Substitutions in a helical minibinder against cyanobacterial TsaE

The binder covers a surface of TsaE, a tRNA threonylcarbamoyladenosine biosynthesis protein from Cyanophyceae, where a loop carrying a phenylalanine runs into a short strand. Beside these lies a helical stretch with exposed leucines, and glutamates border the patch. The binder is an 84-residue miniprotein with two helices and a highly charged tail. All structures and effects described here are computed, and none has been checked by experiment.

Target sequence: MTSSLWLPNLQATQALGVTLGETLSPGTVILLTGDLGSGKTTLIQSLGQGLGITDVIVSPTFTLIQEYPEGRVPLYHFDLYRLTPPEVAELHPELYWQGTEIPLGIVAIEWPEQLSQWPSDYLQLRLSHRDNGRQLDWHHQGKGNIPPPLLSL

Starting binder: EEEEELELQFEVILKDIERLLDRMERLKEEIKNDPGNKEKLRRRYKRDKILFEYQLPNLPEVLREMEDDDDDDDDRRDRRRRRR

Here is the predicted structure of the unmutated complex.
Amino acid sequence: MTSSLWLPNLQATQALGVTLGETLSPGTVILLTGDLGSGKTTLIQSLGQGLGITDVIVSPTFTLIQEYPEGRVPLYHFDLYRLTPPEVAELHPELYWQGTEIPLGIVAIEWPEQLSQWPSDYLQLRLSHRDNGRQLDWHHQGKGNIPPPLLSL
Amino acid sequence: EEEEELELQFEVILKDIERLLDRMERLKEEIKNDPGNKEKLRRRYKRDKILFEYQLPNLPEVLREMEDDDDDDDDRRDRRRRRR
Repeated sequence: MTSSLWLPNLQATQALGVTLGETLSPGTVILLTGDLGSGKTTLIQSLGQGLGITDVIVSPTFTLIQEYPEGRVPLYHFDLYRLTPPEVAELHPELYWQGTEIPLGIVAIEWPEQLSQWPSDYLQLRLSHRDNGRQLDWHHQGKGNIPPPLLSL
Repeated sequence: EEEEELELQFEVILKDIERLLDRMERLKEEIKNDPGNKEKLRRRYKRDKILFEYQLPNLPEVLREMEDDDDDDDDRRDRRRRRR
């Protein structure tokens, strides 16, 4: 299913993130797209807040994968900007959503274009500038439920 | 500003390196003590090693920017360990 949501200000982006953090099921994979400065990191920081994470959340530009095991469920934050698809494949990102070796949590991937293969179940969020705020375009693929905050019409 | 962002990235990298090395050491012990899960544990170890090795080229540059300029040419033997 595909739709759009208007985020008129920073507070709206933060509120969405907190609600997602409070409600998303473990095993959810979020694929974040959008230009630099579009609000992706703000959304992830607010998601962490909704999960109850107290550690500082920053884009893992150099660490590639940051794991936050505290909170309601774990958060696994990826930044793939600096990698090629073959390099990403060597990290075996699928382990984070298969549920066999790594405890399931919320996976948030910045620059998912570098994945060589997308998961069968995912939530794609695209943030873009619009007027004085942000537009969130979202696409849900797979058998999971659509998070209720995205259905607010 | 930009210098504060570099310091935050440096702290994140150091914390992650320490976490990865500690986890890699624990995984080596688990492999010895749990042969039934040996392949799974080796796979996790190898991934942590890749993540650790990816960060190595970046760490010297970040450290150099925090410590290495002409006016502030402190080395580790000279003063307080370069303000770890």

In the starting model, the binder's first helix lies along target F62, T63, Q66 and E67. Its second helix crosses target E101, L91, L64 and L83 and also reaches F62. Each mutant is compared with the parent sequence, the best design up to that point. Substituted positions always belong to the binder.

The first mutant changes E to D at position 61, in the second helix, and R to F at position 82, in the tail. Neither original residue has a lasting contact with the target. Predicted affinity is essentially unchanged, and the parent stays. The new side chains also make no lasting contact, which probably explains the indifference.

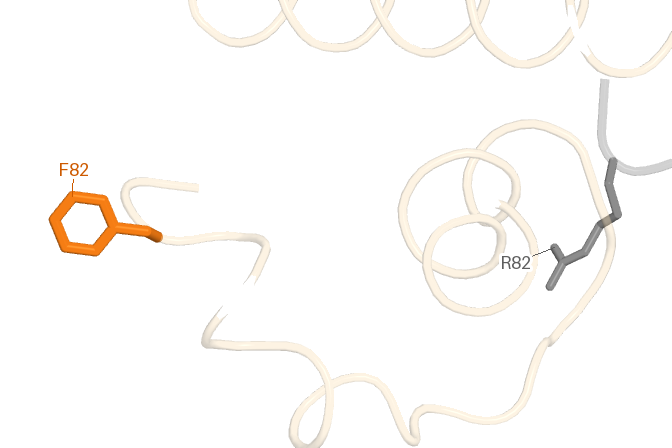
R to F at binder position 82, with the old binder laid onto the new pose and no target residue near enough to draw; close-ups show old side chains in gray, new ones in orange and target residues in blue. Here and below, any dashes link polar atoms that lie close in one sampled model; the text counts only contacts that most of the models share.

The next mutant combines I to V at position 13, R to K at 44, R to L at 47 and Y to V at 54. I13 rests on target F62, R44 grazes E101, R47 lies against L91, and Y54 covers L64 and L83. The set is expected to hurt and is dropped. The mutant cannot be placed reliably on the target. Shrinking several interface side chains may leave too little surface buried, but no single substitution can be blamed.

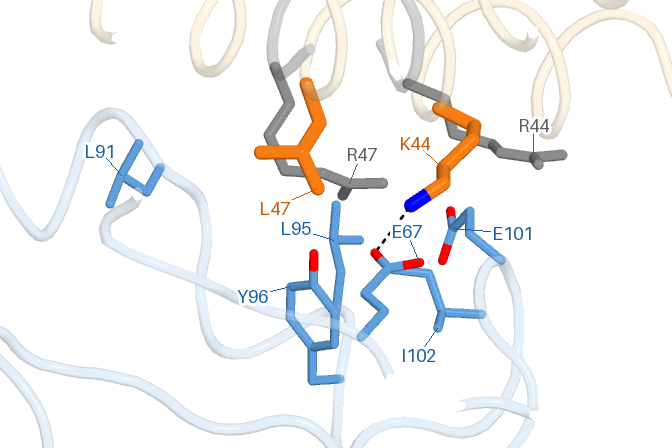
R to L at position 47 and R to K at 44, with target E67, L91, L95, Y96, E101 and I102.

Four substitutions follow: Q to H at position 9, D to T at 16, R to K at 19 and Q to V at 55. Q9 brushes target S59 and F62, D16 touches T63 and hydrogen-bonds to Q66, R19 pairs with E67, and Q55 meets T63. This is a far better predicted binder and becomes the parent sequence. The pose shifts, with H9 against F62, T16 keeping the old contacts, K19 letting go of E67, and V55 reaching L64 as well as T63. Binder Y54 now touches E87 and hydrogen-bonds to E90, while binder N58 bonds to the F62 backbone. Less polar side chains around T63 and L64 plausibly let the helices seat better, though the credit belongs to the group.

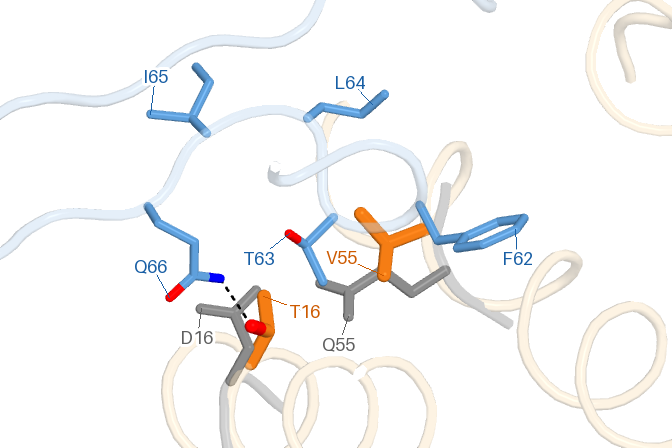
D to T at position 16 and Q to V at 55, with target F62, T63, L64, I65 and Q66.

L to V at position 51 comes with R to H at 79. L51 sits against target L64 and L91, while R79 is free in the tail. Predicted affinity decreases, so the parent is kept. V51 only skims T63, L64 and L91, and neighboring binder I50 loses L91. With H79 also free, the likelier cause is that valine is too short to fill the space between the target leucines.

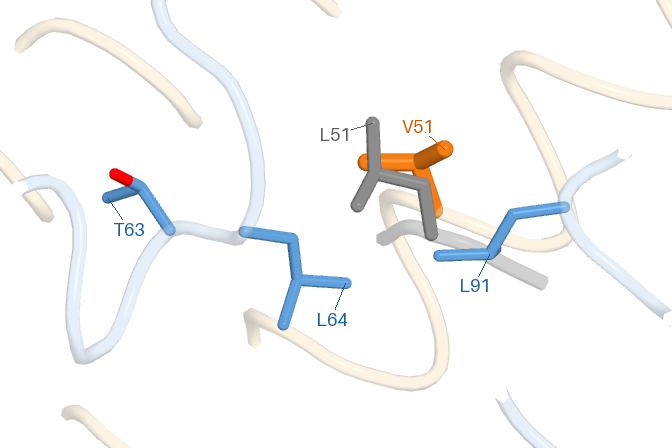
L to V at position 51, with target T63, L64 and L91.

Another mutant takes H to Y at position 9, R to A at 80, R to E at 81 and R to F at 83. H9 touches target F62, and the three tail arginines lie around target Y81 and R82, two of them making hydrogen bonds. The mutant is about as good a predicted binder as the parent and is not adopted. Y9 keeps F62 and adds V58, while the tail contacts vanish. Those contacts may matter little, or their loss may be offset at position 9.

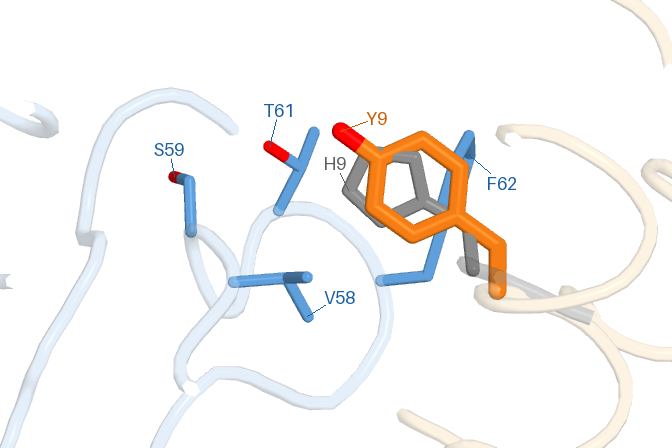
H to Y at position 9, with target V58, S59, T61 and F62.

Next come R to K at position 23, R to N at 47, L to V at 51 and R to K at 83. R23 forms a salt bridge with target E67, R47 contacts and hydrogen-bonds to L91 and Y96, L51 meets L64 and L91, and R83 grazes the target from the tail. Predicted affinity decreases sharply and the mutant is discarded. No dependable pose emerges. The drop exceeds that of the earlier V51 mutant, suggesting an added cost from shortening the arginines at 23 or 47.

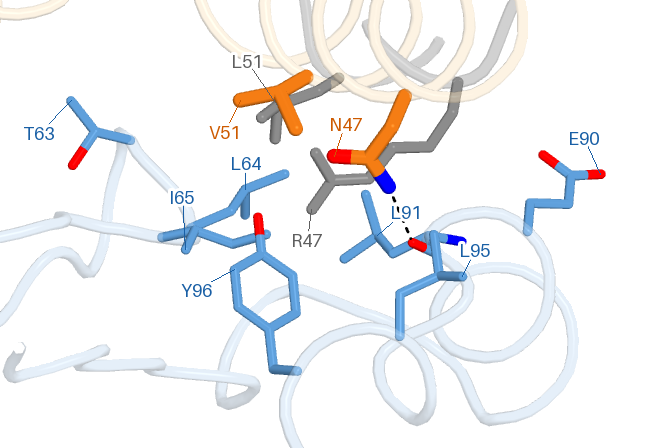
R to N at position 47 and L to V at 51, with target T63, L64, I65, E90, L91, L95 and Y96.

I to N at position 50 and N to I at 58 join R to N at 80 and R to Y at 83. I50 lies on target E90 and L91, and N58 touches F62 and hydrogen-bonds to its backbone and to target R82. Binder R80 bonds to that same arginine, and R83 brushes the surface nearby. Together they are expected neither to help nor to hurt, and the parent stands. N50 bonds to the E90 backbone, I58 keeps only nonpolar contact with F62, and the tail contacts go. Binder K19 gains a salt bridge to E67 as binder E61 loses one to target R82, so gains and losses may cancel.

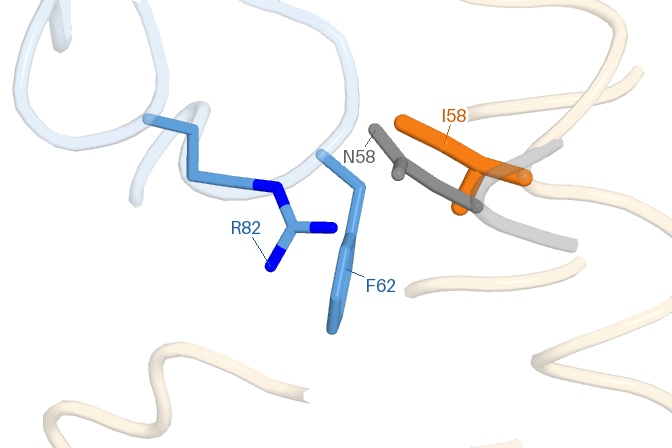
N to I at position 58, with target F62 and R82.

The following mutant has R to Y at position 47, Y to H at 54, R to S at 81 and R to Y at 84. R47 engages target L91 and Y96, and Y54 lies over L83 and E87 while bonding to E90. In the tail, R81 meets target Y81, and R84 sits near the like-charged target R82. The result is a much poorer predicted binder, which is set aside. Its placement is uncertain. Since other tail changes have been tolerated, the two helix substitutions are the likelier culprits.

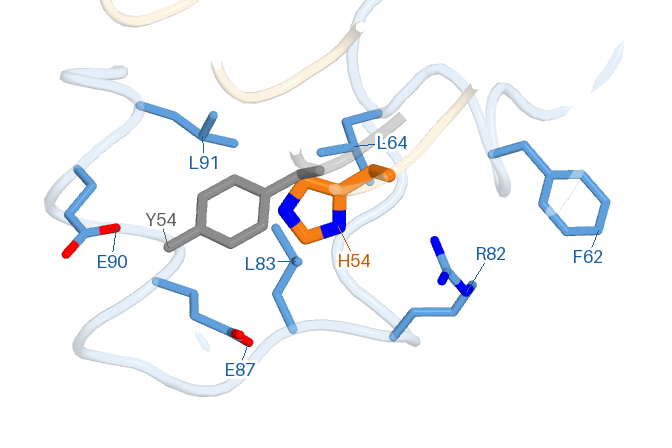
Y to H at position 54, with target F62, L64, R82, L83, E87, E90 and L91.

V to A at position 12 and L to F at 51 are tried with R to I at 80 and R to H at 83. V12 touches target V58, L51 lies against L64 and L91, and the two arginines sit near target R82. These substitutions are expected to hurt badly and are not carried forward. No trustworthy complex is found. A gap beside V58 or crowding at position 51 could be responsible.

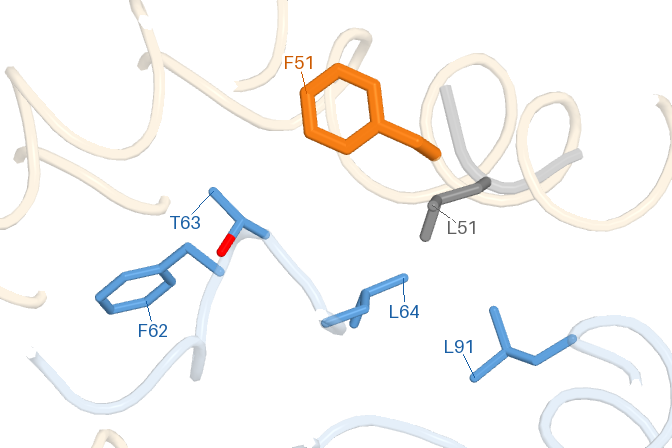
L to F at position 51, with target F62, T63, L64 and L91.

L to F at position 51 is now paired with R to Y at 23, replacing the leucine against target L64 and L91 and the arginine paired with E67. Predicted affinity decreases steeply, leaving the parent in place. Again the binder has no convincing pose. Both F51 mutants fare this way, hinting that the ring is too bulky, although tyrosine also removes the charge facing E67.

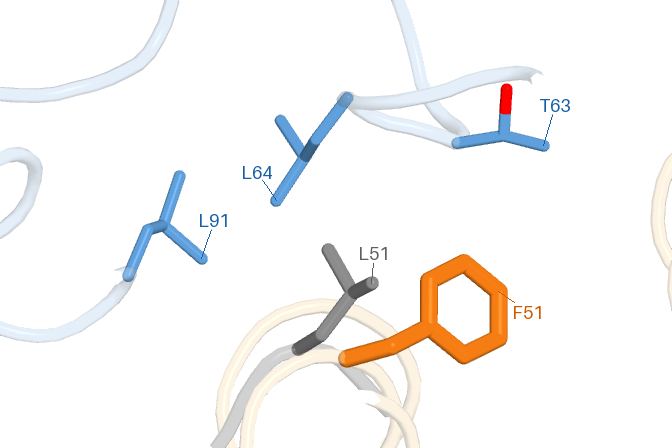
L to F at position 51, with target T63, L64 and L91.

Two tail substitutions come next, R to Q at position 81 and R to F at 82. Binder R81 lies against and hydrogen-bonds to target Y81, and binder R82 grazes target R82. Predicted affinity increases, and this mutant becomes the parent sequence. Neither new residue holds on to the target, so the contacts do not explain the gain. Less positive charge near target R82 might help, but earlier mutants that removed these arginines showed no benefit.

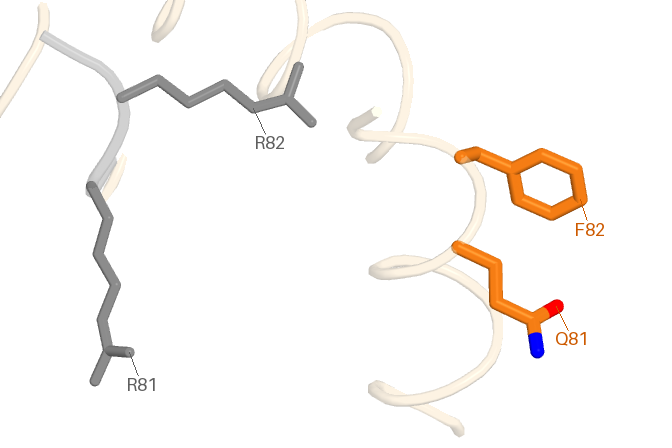
R to Q at position 81 and R to F at 82, with the old binder laid onto the new pose and no target residue near enough to draw.

V to N at position 55 accompanies N to F at 58. V55 contacts target T63 and L64, while N58 touches F62 and bonds to its backbone and to target R82. The pair is expected to hurt greatly and is rejected. N55 loses L64, and F58 leans on F62 and R82 without hydrogen bonds. Binder I50, E61 and V62 lose contacts with target E90, R82 and F62, respectively. Since isoleucine at 58 was tolerated, the ring's bulk or the polar group at 55 seems a likelier cause than the missing bonds alone.

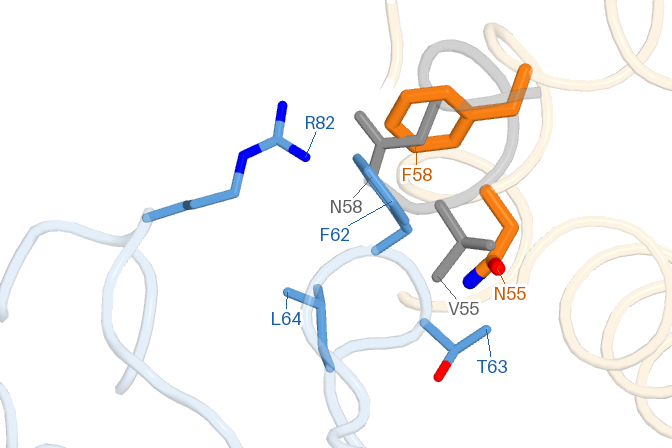
N to F at position 58 and V to N at 55, with target F62, T63, L64 and R82.

Another pair is L to E at position 51 and N to Q at 58. L51 nestles among target L64, I65 and L91, and N58 links the F62 backbone with target R82. This is a poorer predicted binder, so the parent remains. E51 makes only glancing contacts, and Q58 keeps the bond to R82 but loses the backbone bond. Binder K19 and R47 gain contacts, while V12, V55 and E61 lose some. A carboxylate probably suits this hydrophobic patch poorly.

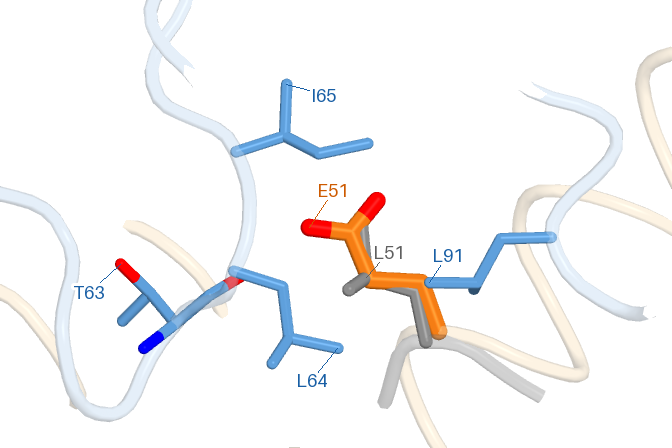
L to E at position 51, with target T63, L64, I65 and L91.

In the first helix, K to H at position 15 is combined with R to A at 23. K15 has no regular partner, whereas R23 pairs with target E67. Predicted affinity decreases and neither substitution is kept. Both new residues are out of contact, so the lost salt bridge is the most plausible reason.

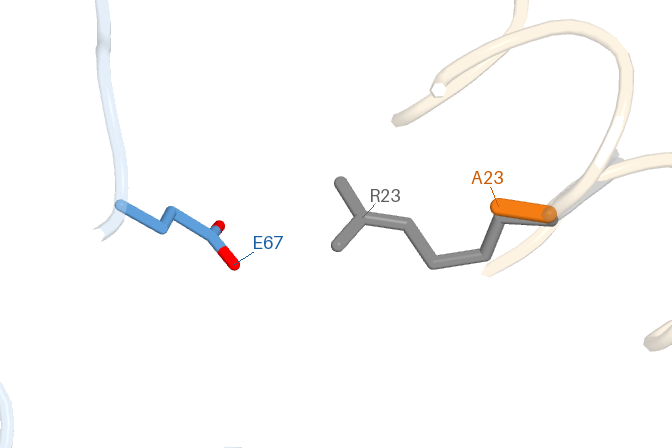
R to A at position 23, with target E67.

The next mutant carries I to L at position 13, K to P at 15, R to K at 43 and R to K at 44. I13 contacts target F62 and T63, K15 is free, R43 pairs with E101, and R44 brushes it. The combination is expected to hurt and is left behind. The pose moves: L13 only skims T63, P15 stays free, K43 meets H92, and K44 takes over E101. Binder K19, K40 and K46 also gain salt bridges, but V12 loses V58 and Y54 loses E87 and E90. Proline may distort the first helix, and the added charge pairs apparently do not compensate.

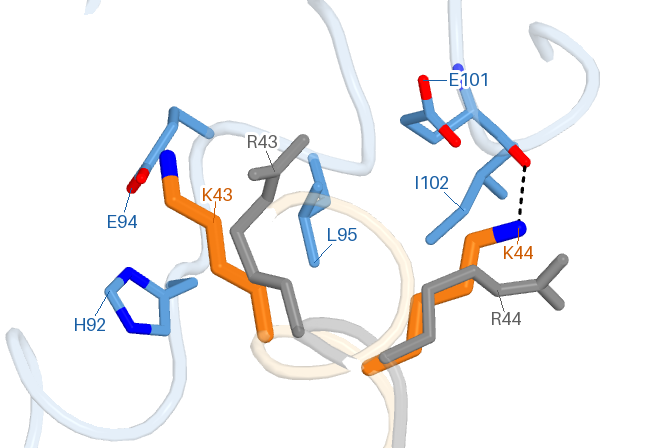
R to K at positions 43 and 44, with target H92, E94, L95, E101 and I102.

Y to L at position 54 is tested with V to M at 55. Y54 covers target L83 and E87 and bonds to E90, while V55 touches T63 and L64. The mutant is a poorer predicted binder and is not retained. L54 contacts L83, E87 and L91 but has no hydroxyl for E90. M55 keeps the valine's partners, and binder N58 loses its bond to target R82. Hydrophobic contact alone may not replace tyrosine at this partly acidic site.

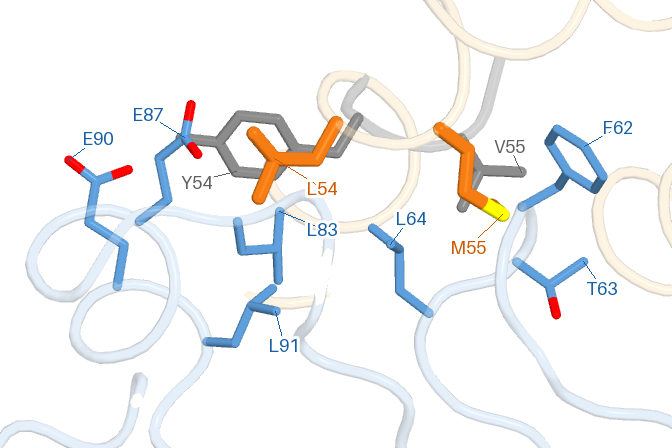
Y to L at position 54 and V to M at 55, with target F62, T63, L64, L83, E87, E90 and L91.

R to A at position 23 returns, with R to T at 44. R23 pairs with target E67, and R44 lightly touches E101. Predicted affinity decreases by a wide margin, and the parent is kept. The binder cannot be positioned with confidence. The fall is larger than in the other A23 mutant, so T44 may add a cost, perhaps because β-branched threonine favors a helix less.

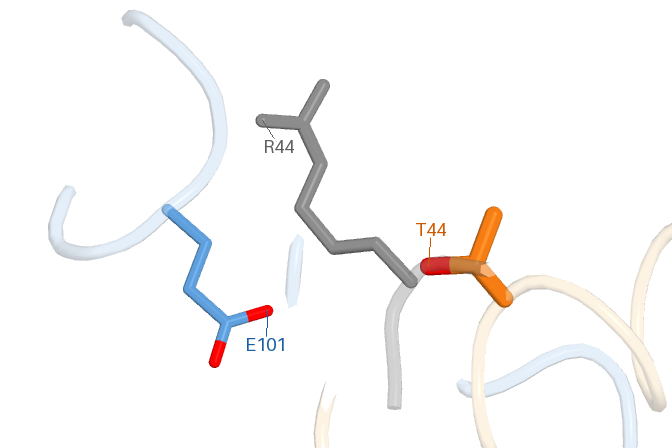
R to T at position 44, with target E101.

K to Y at position 19 comes with N to K at 58. K19 has no lasting partner, and N58 bonds to the target's F62 backbone and R82. A much poorer predicted binder results, and it is dropped. Y19 hydrogen-bonds to E67, but K58, still against F62, puts a positive charge beside target R82. Binder I13, I50 and Y54 lose contacts with T63, E90 and E87, respectively. Repulsion may be loosening the interface.

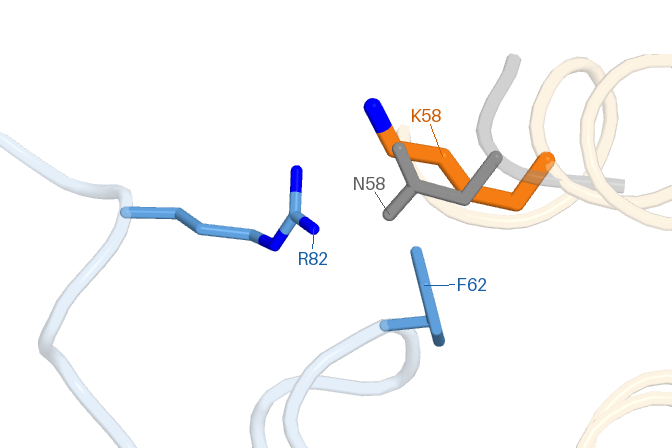
N to K at position 58, with target F62 and R82.

R to Q at position 44 is paired with E to M at 65. R44 grazes target E101, and E65, late in the second helix, has no regular contact. The substitutions are expected to help, and the mutant becomes the parent sequence. Q44 still only brushes E101, while M65 settles against F62. Binder R47 leaves L91 and Y96 for L95 and a salt bridge with E101. Extra nonpolar cover for F62 is an attractive explanation, but the rearranged R47 could contribute too.

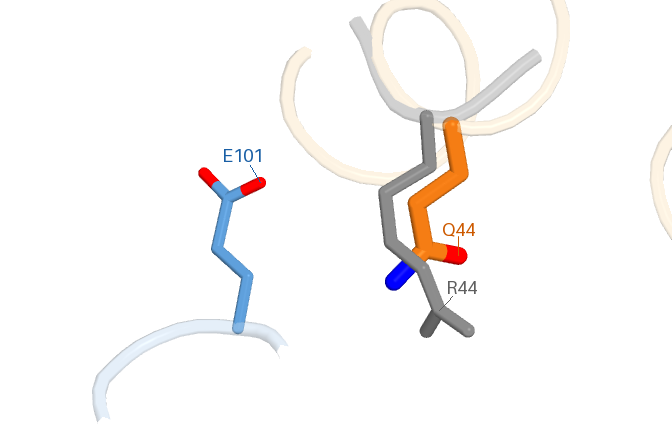
R to Q at position 44, with target E101.

This mutant is the best design overall, a far better predicted binder than the start, with a confidently modelled interface. It carries H9, T16, K19, Q44, V55, M65, Q81 and F82.

Final binder: EEEEELELHFEVILKTIEKLLDRMERLKEEIKNDPGNKEKLRRQYKRDKILFEYVLPNLPEVLRMMEDDDDDDDDRRDRRQFRR

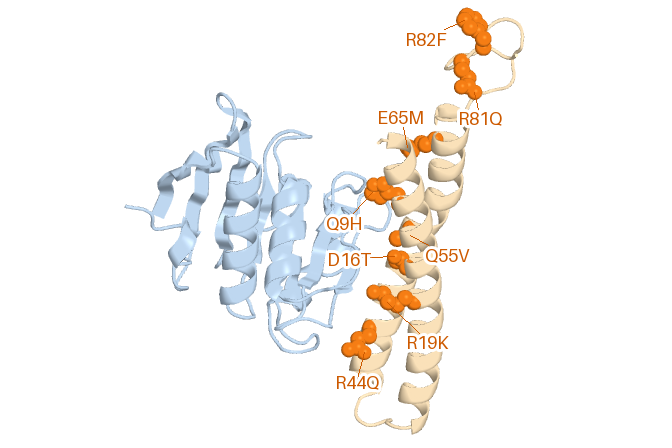
The final complex, with the target in pale blue, the binder in pale orange and side chains that differ from the start as orange spheres.

The predictions favor a binder that surrounds target F62 and fits closely over T63, L64, I65 and L91. Binder H9, I13, N58, V62 and M65 gather around F62, with L8 and V12 on nearby V58. T16 and V55 offer compact side chains to T63. Position 51 favors leucine, as every mutant with a smaller, aromatic or acidic residue there is a poorer predicted binder. Position 54 favors tyrosine, which both covers target L83 and bonds to E90. Asparagine at 58 links the F62 backbone to target R82, though isoleucine is tolerated in one combination.

Around this core, the predictions favor arginine at binder position 23 for target E67, and arginines at 43 and 47 near E101. The tail contributes no lasting contact to the final interface. Things to avoid are a bulky or positive side chain at 58, a polar one at 55, proline within the first helix, and trading close packing for extra salt bridges. Because every mutant carries several substitutions, each of these preferences is an inference from combinations.